# Side-chain changes in a minibinder against a YaiI/YqxD family protein

The starting design is a helical minibinder of 89 residues that has no reliably predicted position on its target, a YaiI/YqxD family protein from Eremococcus coleocola. All structures and binding effects described here are inferred by computation, and none is measured.

Target sequence: MIKRILVDGDACPVLVQIIKLTDEFKLPCIVFASFDHYSSRPLPKHVRYQYLSPGPDVVDFAIFKASSAEDLVVTQDYGLASLLLAICYVMHQTGQLYSPENIEILLNQRHHHQVLRRLPKGKRIYTKVNYNLDQFEMKLRQFLRQEQIKVE

Starting binder sequence: MSKVKKRISKFYRFLMKRKKEAKGNPVLGFLIKKVLRLLKFRAGEGEDEAFKLFIPILRFAAKSKAFRPYRKEIKKFLREVEKDEEEEQ

In silico complex, binder last:
């Protein structure tokens, strides 16, 4: 049974949904973000921000340091996710749970996108990722219900 | 410098060399680059914080299909670090 959710909070489009569900399931929620993304919004009592210096991989390092087997981490960073899978559950911002099997496919897709972006301007194939907030909420709820049933 | 810290420095250089040689495997190259960036030493955080993260990252890598070419070397390193930690106690 997971005991808390850790969020890679830099540019997380599903943060509202995560906060809603962690409140519903009575789980602590820790959001890791750089000071470049500081928000003065009031936060529910079950949510805590950990603000960090800006810089490459500073948030990744903090999440790695904080994570344990009882955590679910939400991140879009496939590199971080591939390393965290040895420790805890990891979910993409689409609601898909990372696994050893699918992470290699996702990393290969990331490489192909990077190659396509190096094409000359005007020949680039831009694939816009559209996040479905309702789908993420449904998938996270399903995951949390499955974890709760194992305990009950 | 302790035996453990010397082994970490040596293995960090091993990974640096392998990053360049993994050019034909972009997934492996990307993962090695990510590991090295996460293990980057910082003066303010010291070698102890890097050590605390280095071992778990390598234990995961030893189980990863992407790191299969280096699995034996990673496992050998992990056993040597565990032995040296016992001797320093």
């Amino acid at each position: 049974m997971i005991k808390r959710i850790l969020v890679d909070g830099d540019a997380c489009p599903v943060l509202v949904q995560i906060i809603k569900l962690t409140d519903e399931f009575k789980l602590p929620c820790i959001v890791f973000a750089s000071f470049d993304h500081y928000s003065s919004r009031p936060l529910p009592k079950h949510v805590r921000y950990q603000y960090l210096s800006p810089g490459p991989d500073v948030v990744d390092f903090a999440i790695f340091k904080a994570s344990s087997a009882e955590d679910l981490v939400v991140t879009q960073d496939y590199g971080l996710a591939s390393l965290l899978l040895a420790i805890c559950y990891v979910m993409h911002q689409t609601g898909q749970l990372y696994s050893p099997e699918n992470i290699e496919i996702l990393l290969n897709q990331r490489h192909h996108h990077q190659v396509l972006r190096r094409l000359p301007k005007g020949k680039r194939i831009y694939t816009k990722v559209n996040y479905n907030l309702d789908q993420f909420e449904m998938k996270l709820r399903q995951f949390l219900r499955q974890e709760q049933i194992k305990v009950e | 410098m302790s035996k453990v810290k010397k082994r970490i420095s040596k293995f960090y250089r091993f990974l640096m060399k392998r990053k360049k040689e993994a050019k034909g495997n972009p997934v492996l190259g990307f993962l090695i680059k990510k590991v090295l960036r996460l293990l980057k030493f910082r003066a303010g955080e010291g070698e102890d914080e890097a050590f605390k993260l280095f071992i778990p990252i390598l234990r995961f890598a030893a189980k990863s299909k992407a790191f299969r070419p280096y699995r034996k070397e990673i496992k050998k390193f992990l056993r040597e670090v565990e032995k040296d930690e016992e001797e320093e106690q």

Each design is made from the template, meaning the best design so far, and is compared with it. Mutations are always in the binder.

## E49→W, L53→I and K65→Y

With E49→W, L53→I and K65→Y installed, the binder is predicted to be about equivalent to the starting design. Positions 49 and 53 lie in helix 3, and position 65 in a loop. Aromatic rings replace charged side chains and leucine gives way to its isomer, but neither design docks convincingly, so there are no contacts to compare. The starting design remains the template.

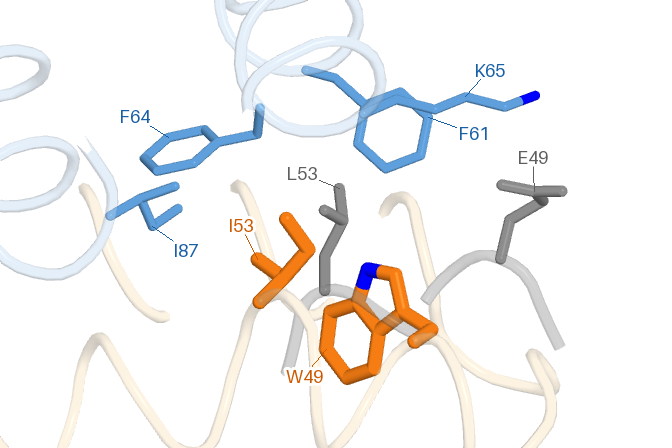
L53→I and E49→W near target F61, F64, K65 and I87, with old side chains in gray, new ones in orange and target residues in blue. Throughout, dashed lines are the polar contacts of just the one model drawn; only those that persist from model to model count as bonds in the text.

## E45→D

For E45→D, predicted binding holds about level. The mutation shortens an acidic side chain in helix 2 while preserving its charge. The binder's placement stays uncertain, and the mutation is not kept.

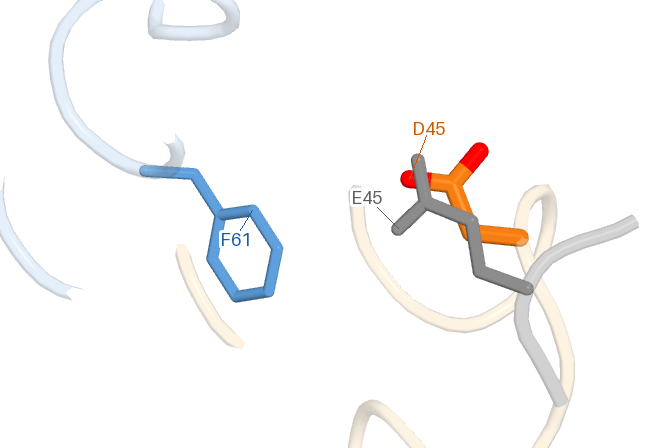
E45→D beside target F61.

## L53→A

The L53→A design brings a gain in predicted affinity. The binder now takes a defined position, with A53 of helix 3 against target F61 and F64. A methyl group may let the helix approach these aromatic rings more closely than leucine or isoleucine allows. This design becomes the template.

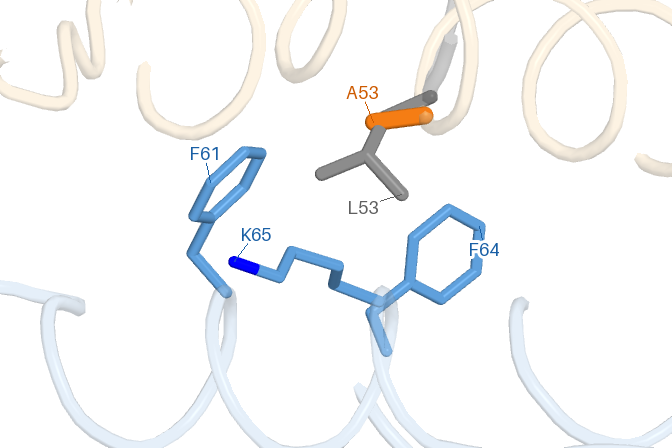
L53→A with target F61, F64 and K65.

## F30→H and L38→A

When F30→H with L38→A is set against the template, the predicted advantage lies heavily with the template. Both positions are in helix 2, where F30 rests on target G79, L107 and R110, and L38 on target F61 and L83. After mutation, the binder has no dependable placement. A more polar ring and a shorter side chain plausibly weaken nonpolar packing, although their effects cannot be separated. Both are discarded.

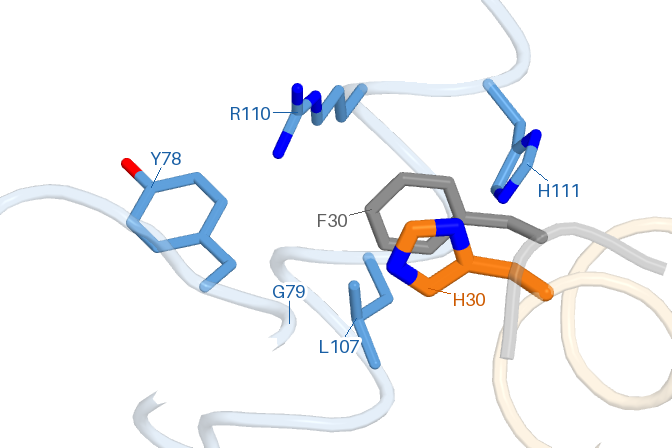
F30→H among target Y78, G79, L107, R110 and H111.

## L38→A and F60→Y

Carrying L38→A and F60→Y, the binder is expected to be far inferior. In the template, L38 meets target F61 and L83, while F60 in helix 3 lies against target S82 and L83. The mutant no longer settles in a clear position. Disturbing the packing around target L83 from both helices may be responsible, but neither mutation can be blamed alone. The template stands.

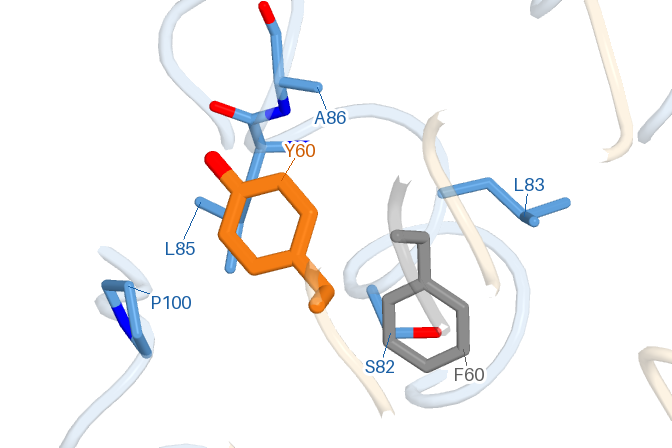
F60→Y with target S82, L83, L85, A86 and P100.

## P56→A and K65→E

In the case of P56→A with K65→E, modelled binding worsens. Binder P56, in helix 3, contacts target F64 and I87, and binder K65 only grazes target E104 from its loop. A glutamate there could repel E104, but the mutant's placement is too uncertain to confirm this. The pair is not retained.

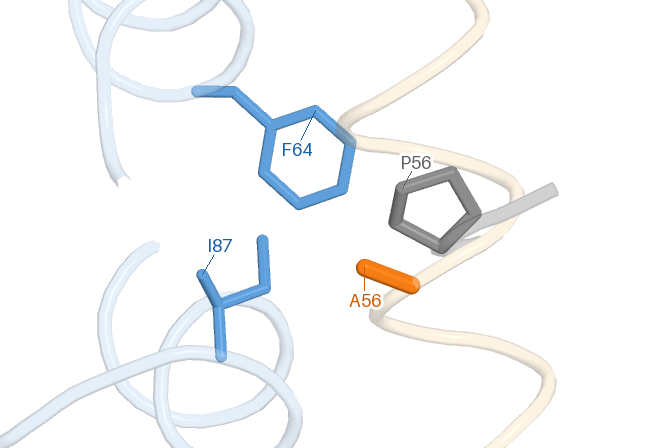
P56→A near target F64 and I87, with the variant laid onto the earlier design's pose.

## F41→Y and R42→M

The design with F41→Y and R42→M shows a large gain in predicted affinity. In helix 2, F41 lies against target V58 and F61. Tyrosine preserves that packing, extends it to target D57 and hydrogen-bonds to the backbone of target P56. R42 has no lasting partner on the target, whereas the flexible, nonpolar methionine settles on the F61 ring. Binder E45 also gains a salt bridge to target K65. Either mutation could contribute, and both pass into the template.

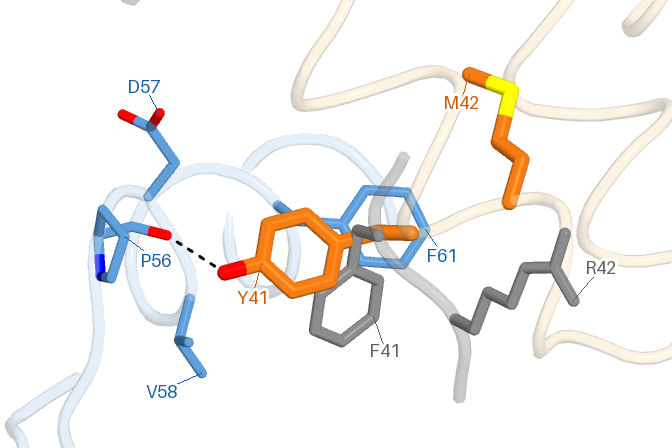
F41→Y and R42→M with target P56, D57, V58 and F61.

## F60→W

Between F60→W and the template, the predicted advantage goes to the mutant. Tryptophan maintains the packing on target S82 and L83 and adds hydrogen bonding to the backbone and side chain of S82. Its indole offers a donor that phenylalanine lacks, which probably helps at this partly polar site. Elsewhere, binder Y41 gains packing on target P56, while binder A53 loses target F64 and binder P56 loses target I87. The mutation is carried forward.

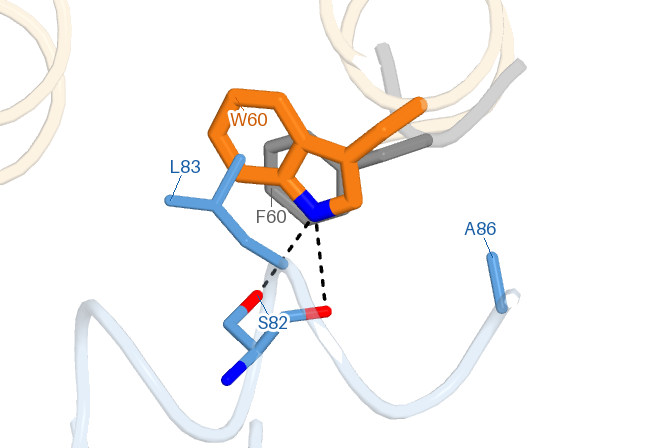
F60→W against target S82, L83 and A86.

## W60→Y

With W60→Y in place, the binder is predicted to be much poorer. Tyrosine still lies on target S82 and L83, but the hydrogen bonds to S82 disappear. Binder Y41 also loses its packing on target P56, while binder V35 comes against target L83. In this pose, the hydroxyl apparently cannot stand in for the indole donor. The template keeps W60.

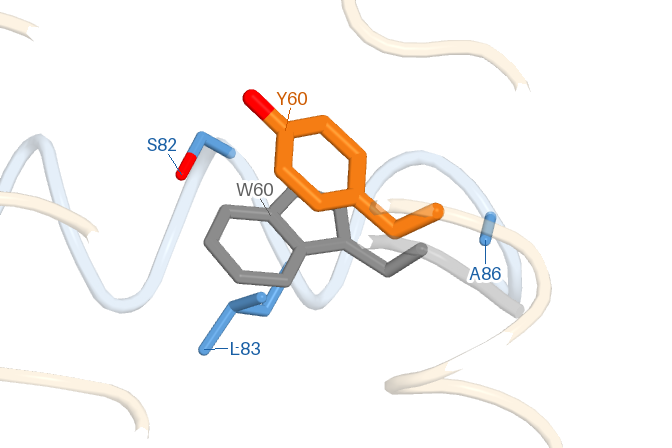
W60→Y against target S82, L83 and A86.

## L36→I and L38→A

For L36→I with L38→A, computed binding worsens sharply. Position 36 in helix 2 makes no persistent target contact with either side chain. A38 still reaches target F61, as leucine does, but nearby binder Y41 loses its hydrogen bond to target P56 and its packing on target P56 and D57. Shortening residue 38 may alter how the helix sits, although an effect of isoleucine within the binder cannot be excluded. Neither mutation is kept.

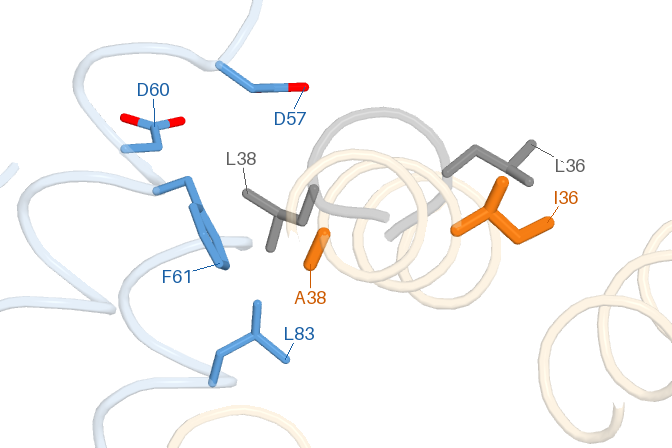
L38→A and L36→I with target D57, D60, F61 and L83.

## P56→A, R59→K and F77→Y

Combining P56→A, R59→K and F77→Y yields a gain in predicted affinity. Binder P56 only brushes target F64 in the template, whereas alanine packs against it. Alanine also restores the backbone NH that proline lacks, which may steady helix 3. Positions 59 in helix 3 and 77 in helix 4 have no stable target contact before or after.

The contacts point to A56, but the mutation is not isolated, and its earlier pairing with K65→E fares worse on a different template. Any benefit therefore seems to depend on context. All three mutations enter the template.

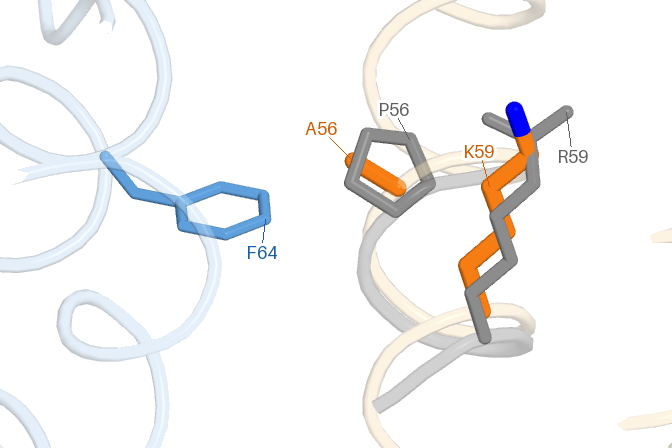
P56→A and R59→K with target F64.

## L38→V and A56→E

Comparing L38→V plus A56→E with the template, the prediction favors the template. Residue 38 still contacts target F61, and residue 56 still contacts target F64, so the contacts alone do not explain the loss. A carboxylate beside a nonpolar ring may be costly, as may valine's lower preference for helices. Both mutations are dropped.

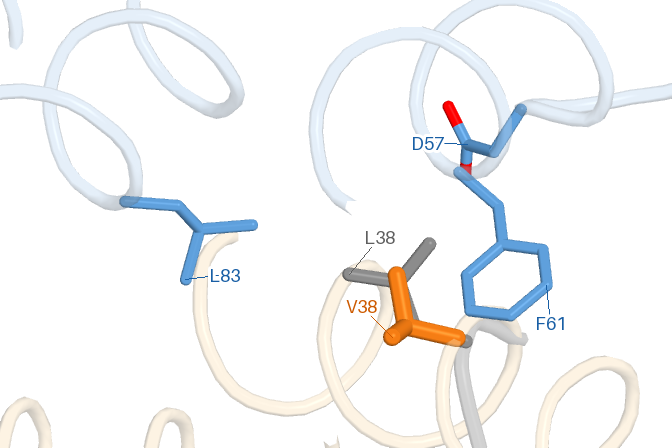
L38→V with target D57, F61 and L83.

## V35→A and W60→Y

Once V35→A and W60→Y are installed, the binder is predicted to be superior. Residue 35 in helix 2 has no sustained target contact in either form, but the binder shifts on the target. Where W60 packs on target S82 and L83 and bonds to the S82 backbone, Y60 lies among target S82, L85, P100 and E104 and hydrogen-bonds to E104.

Binder L31, R37 and L38 gain packing on target E104, F61 and F64, respectively. In exchange, R37 gives up packing on target P56 and D57, and binder Y41 loses its bond to the target backbone. Since W60→Y alone does much worse on an earlier template, the smaller residue 35 or the intervening mutations may permit a pose in which the hydroxyl finds a partner. This design becomes the template.

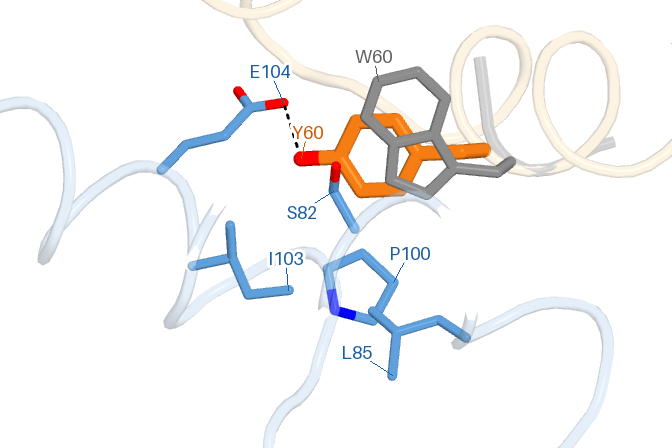
W60→Y with target S82, L85, P100, I103 and E104, with the old binder laid onto the new pose.

## S64→H and A66→K

Under S64→H and A66→K, predicted binding deteriorates greatly. Both loop residues hydrogen-bond to target E104 in the template, A66 through its backbone. The mutant cannot be placed reliably. Although lysine might be expected to suit a glutamate, larger side chains probably disrupt the close fit these bonds require. The template is unchanged.

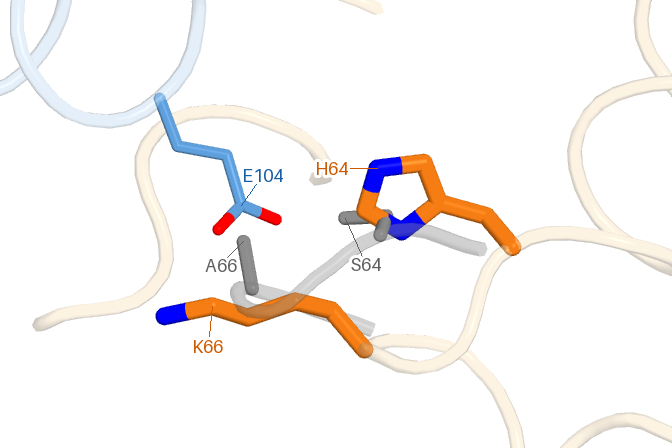
A66→K and S64→H around target E104.

## L38→T and E45→R

The design with L38→T and E45→R is near parity in predicted affinity. Threonine retains leucine's contacts with target F61 and L83 but not F64, and arginine forfeits the salt bridge to target K65. Binder K34 loses its salt bridge to target D77 and binder R37 its packing on F61, while binder I57 gains contact with target L83. The contacts do not readily explain why these losses are tolerated, but leucine appears dispensable at position 38 in this setting. Neither mutation is adopted.

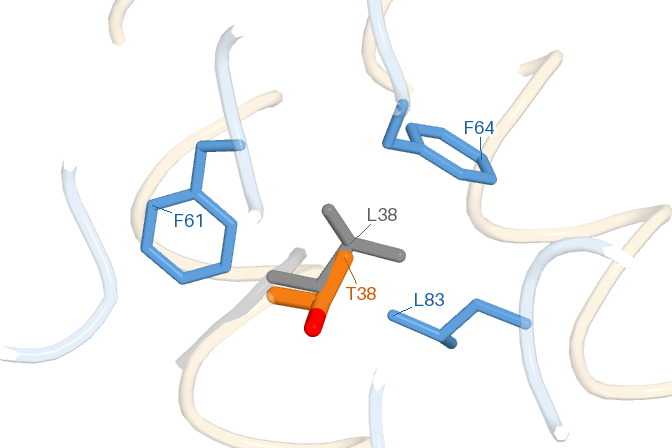
L38→T with target F61, F64 and L83.

## P26→Q and L31→M

Against the template, P26→Q with L31→M is roughly a tie in predicted binding. In helix 2, glutamine loses proline's contact with target H111. Methionine keeps target L107 and exchanges target E104 for G79 and L83. Binder K52 gains a hydrogen bond to target S67, binder Y60 trades target L85 for L83 and L107, and binder K34 and L38 leave L83. The gains and losses seem to offset each other, and the template stays.

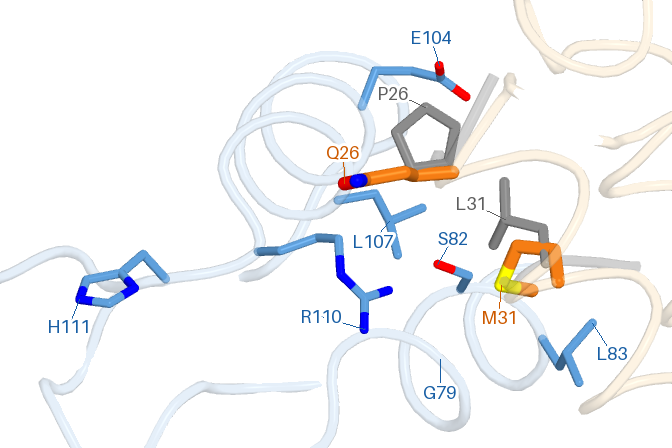
L31→M and P26→Q with target G79, L83, E104, L107 and H111.

## E45→I and E49→D

With E45→I and E49→D, the binder is expected to be about equivalent. In the template, E45 forms a salt bridge with target K65 while E49 packs against it. The mutant swaps these roles, with I45 packing and D49 supplying the salt bridge. The lysine keeps an acidic partner, which may explain the even result. The mutations are not kept.

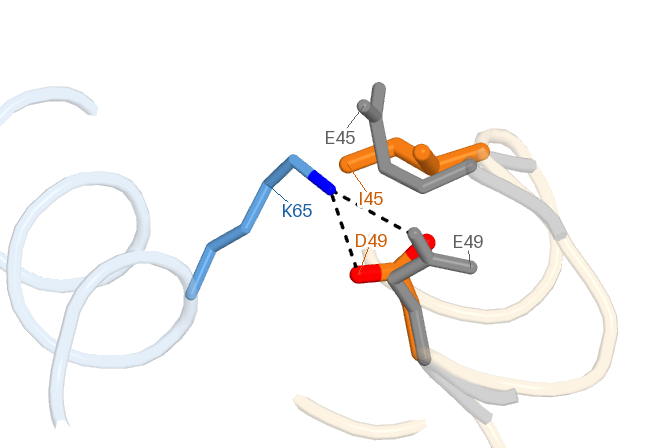
E45→I and E49→D around target K65.

## The final design and what the target favors

The best design is the one produced by V35→A with W60→Y, and it is predicted to bind far better than the start. Relative to the starting sequence, it carries V35→A, F41→Y, R42→M, L53→A, P56→A, R59→K, F60→Y and F77→Y.

Final binder sequence: MSKVKKRISKFYRFLMKRKKEAKGNPVLGFLIKKALRLLKYMAGEGEDEAFKAFIAILKYAAKSKAFRPYRKEIKKYLREVEKDEEEEQ

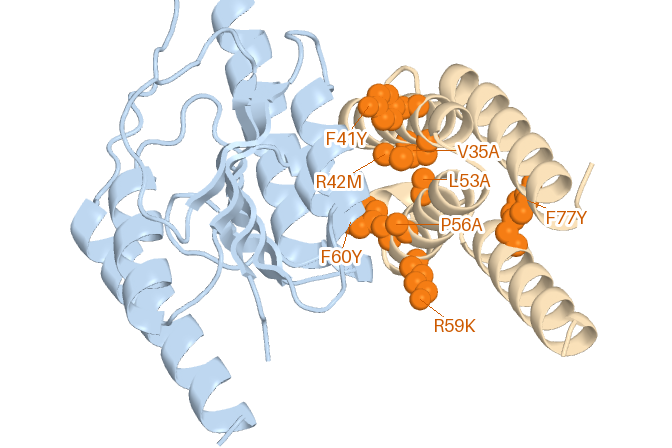
The final complex, with the target in pale blue, the binder in pale orange and side chains that differ from the start as orange spheres.

The predictions favor nonpolar cover for target F61 and F64, with larger side chains from binder helix 2 (L38, Y41 and M42) and small ones from helix 3 (A53 and A56). Binder V27, F30 and L31 extend this cover to target L107. Polar contacts border the patch: binder K34 pairs with target D57, D60 and D77, binder R37 with D57, and binder K52 with the target backbone at F64, K65 and S67. Target K65 accepts an acid at binder position 45 or 49, though that salt bridge appears optional.

At binder position 60, the predictions prefer an aromatic ring whose polar group finds a partner, whether tryptophan at target S82 or, in the shifted pose, tyrosine at target E104. They also favor small residues at loop positions 64 and 66, which bond to the same glutamate.

The changes to avoid, each seen only alongside other mutations, are bulk in that loop, alanine at 38, histidine at 30, and glutamate at binder position 56 or 65. Because the same mutation can raise or lower predicted binding on different templates, each side chain is best judged together with its neighbors and the pose they produce.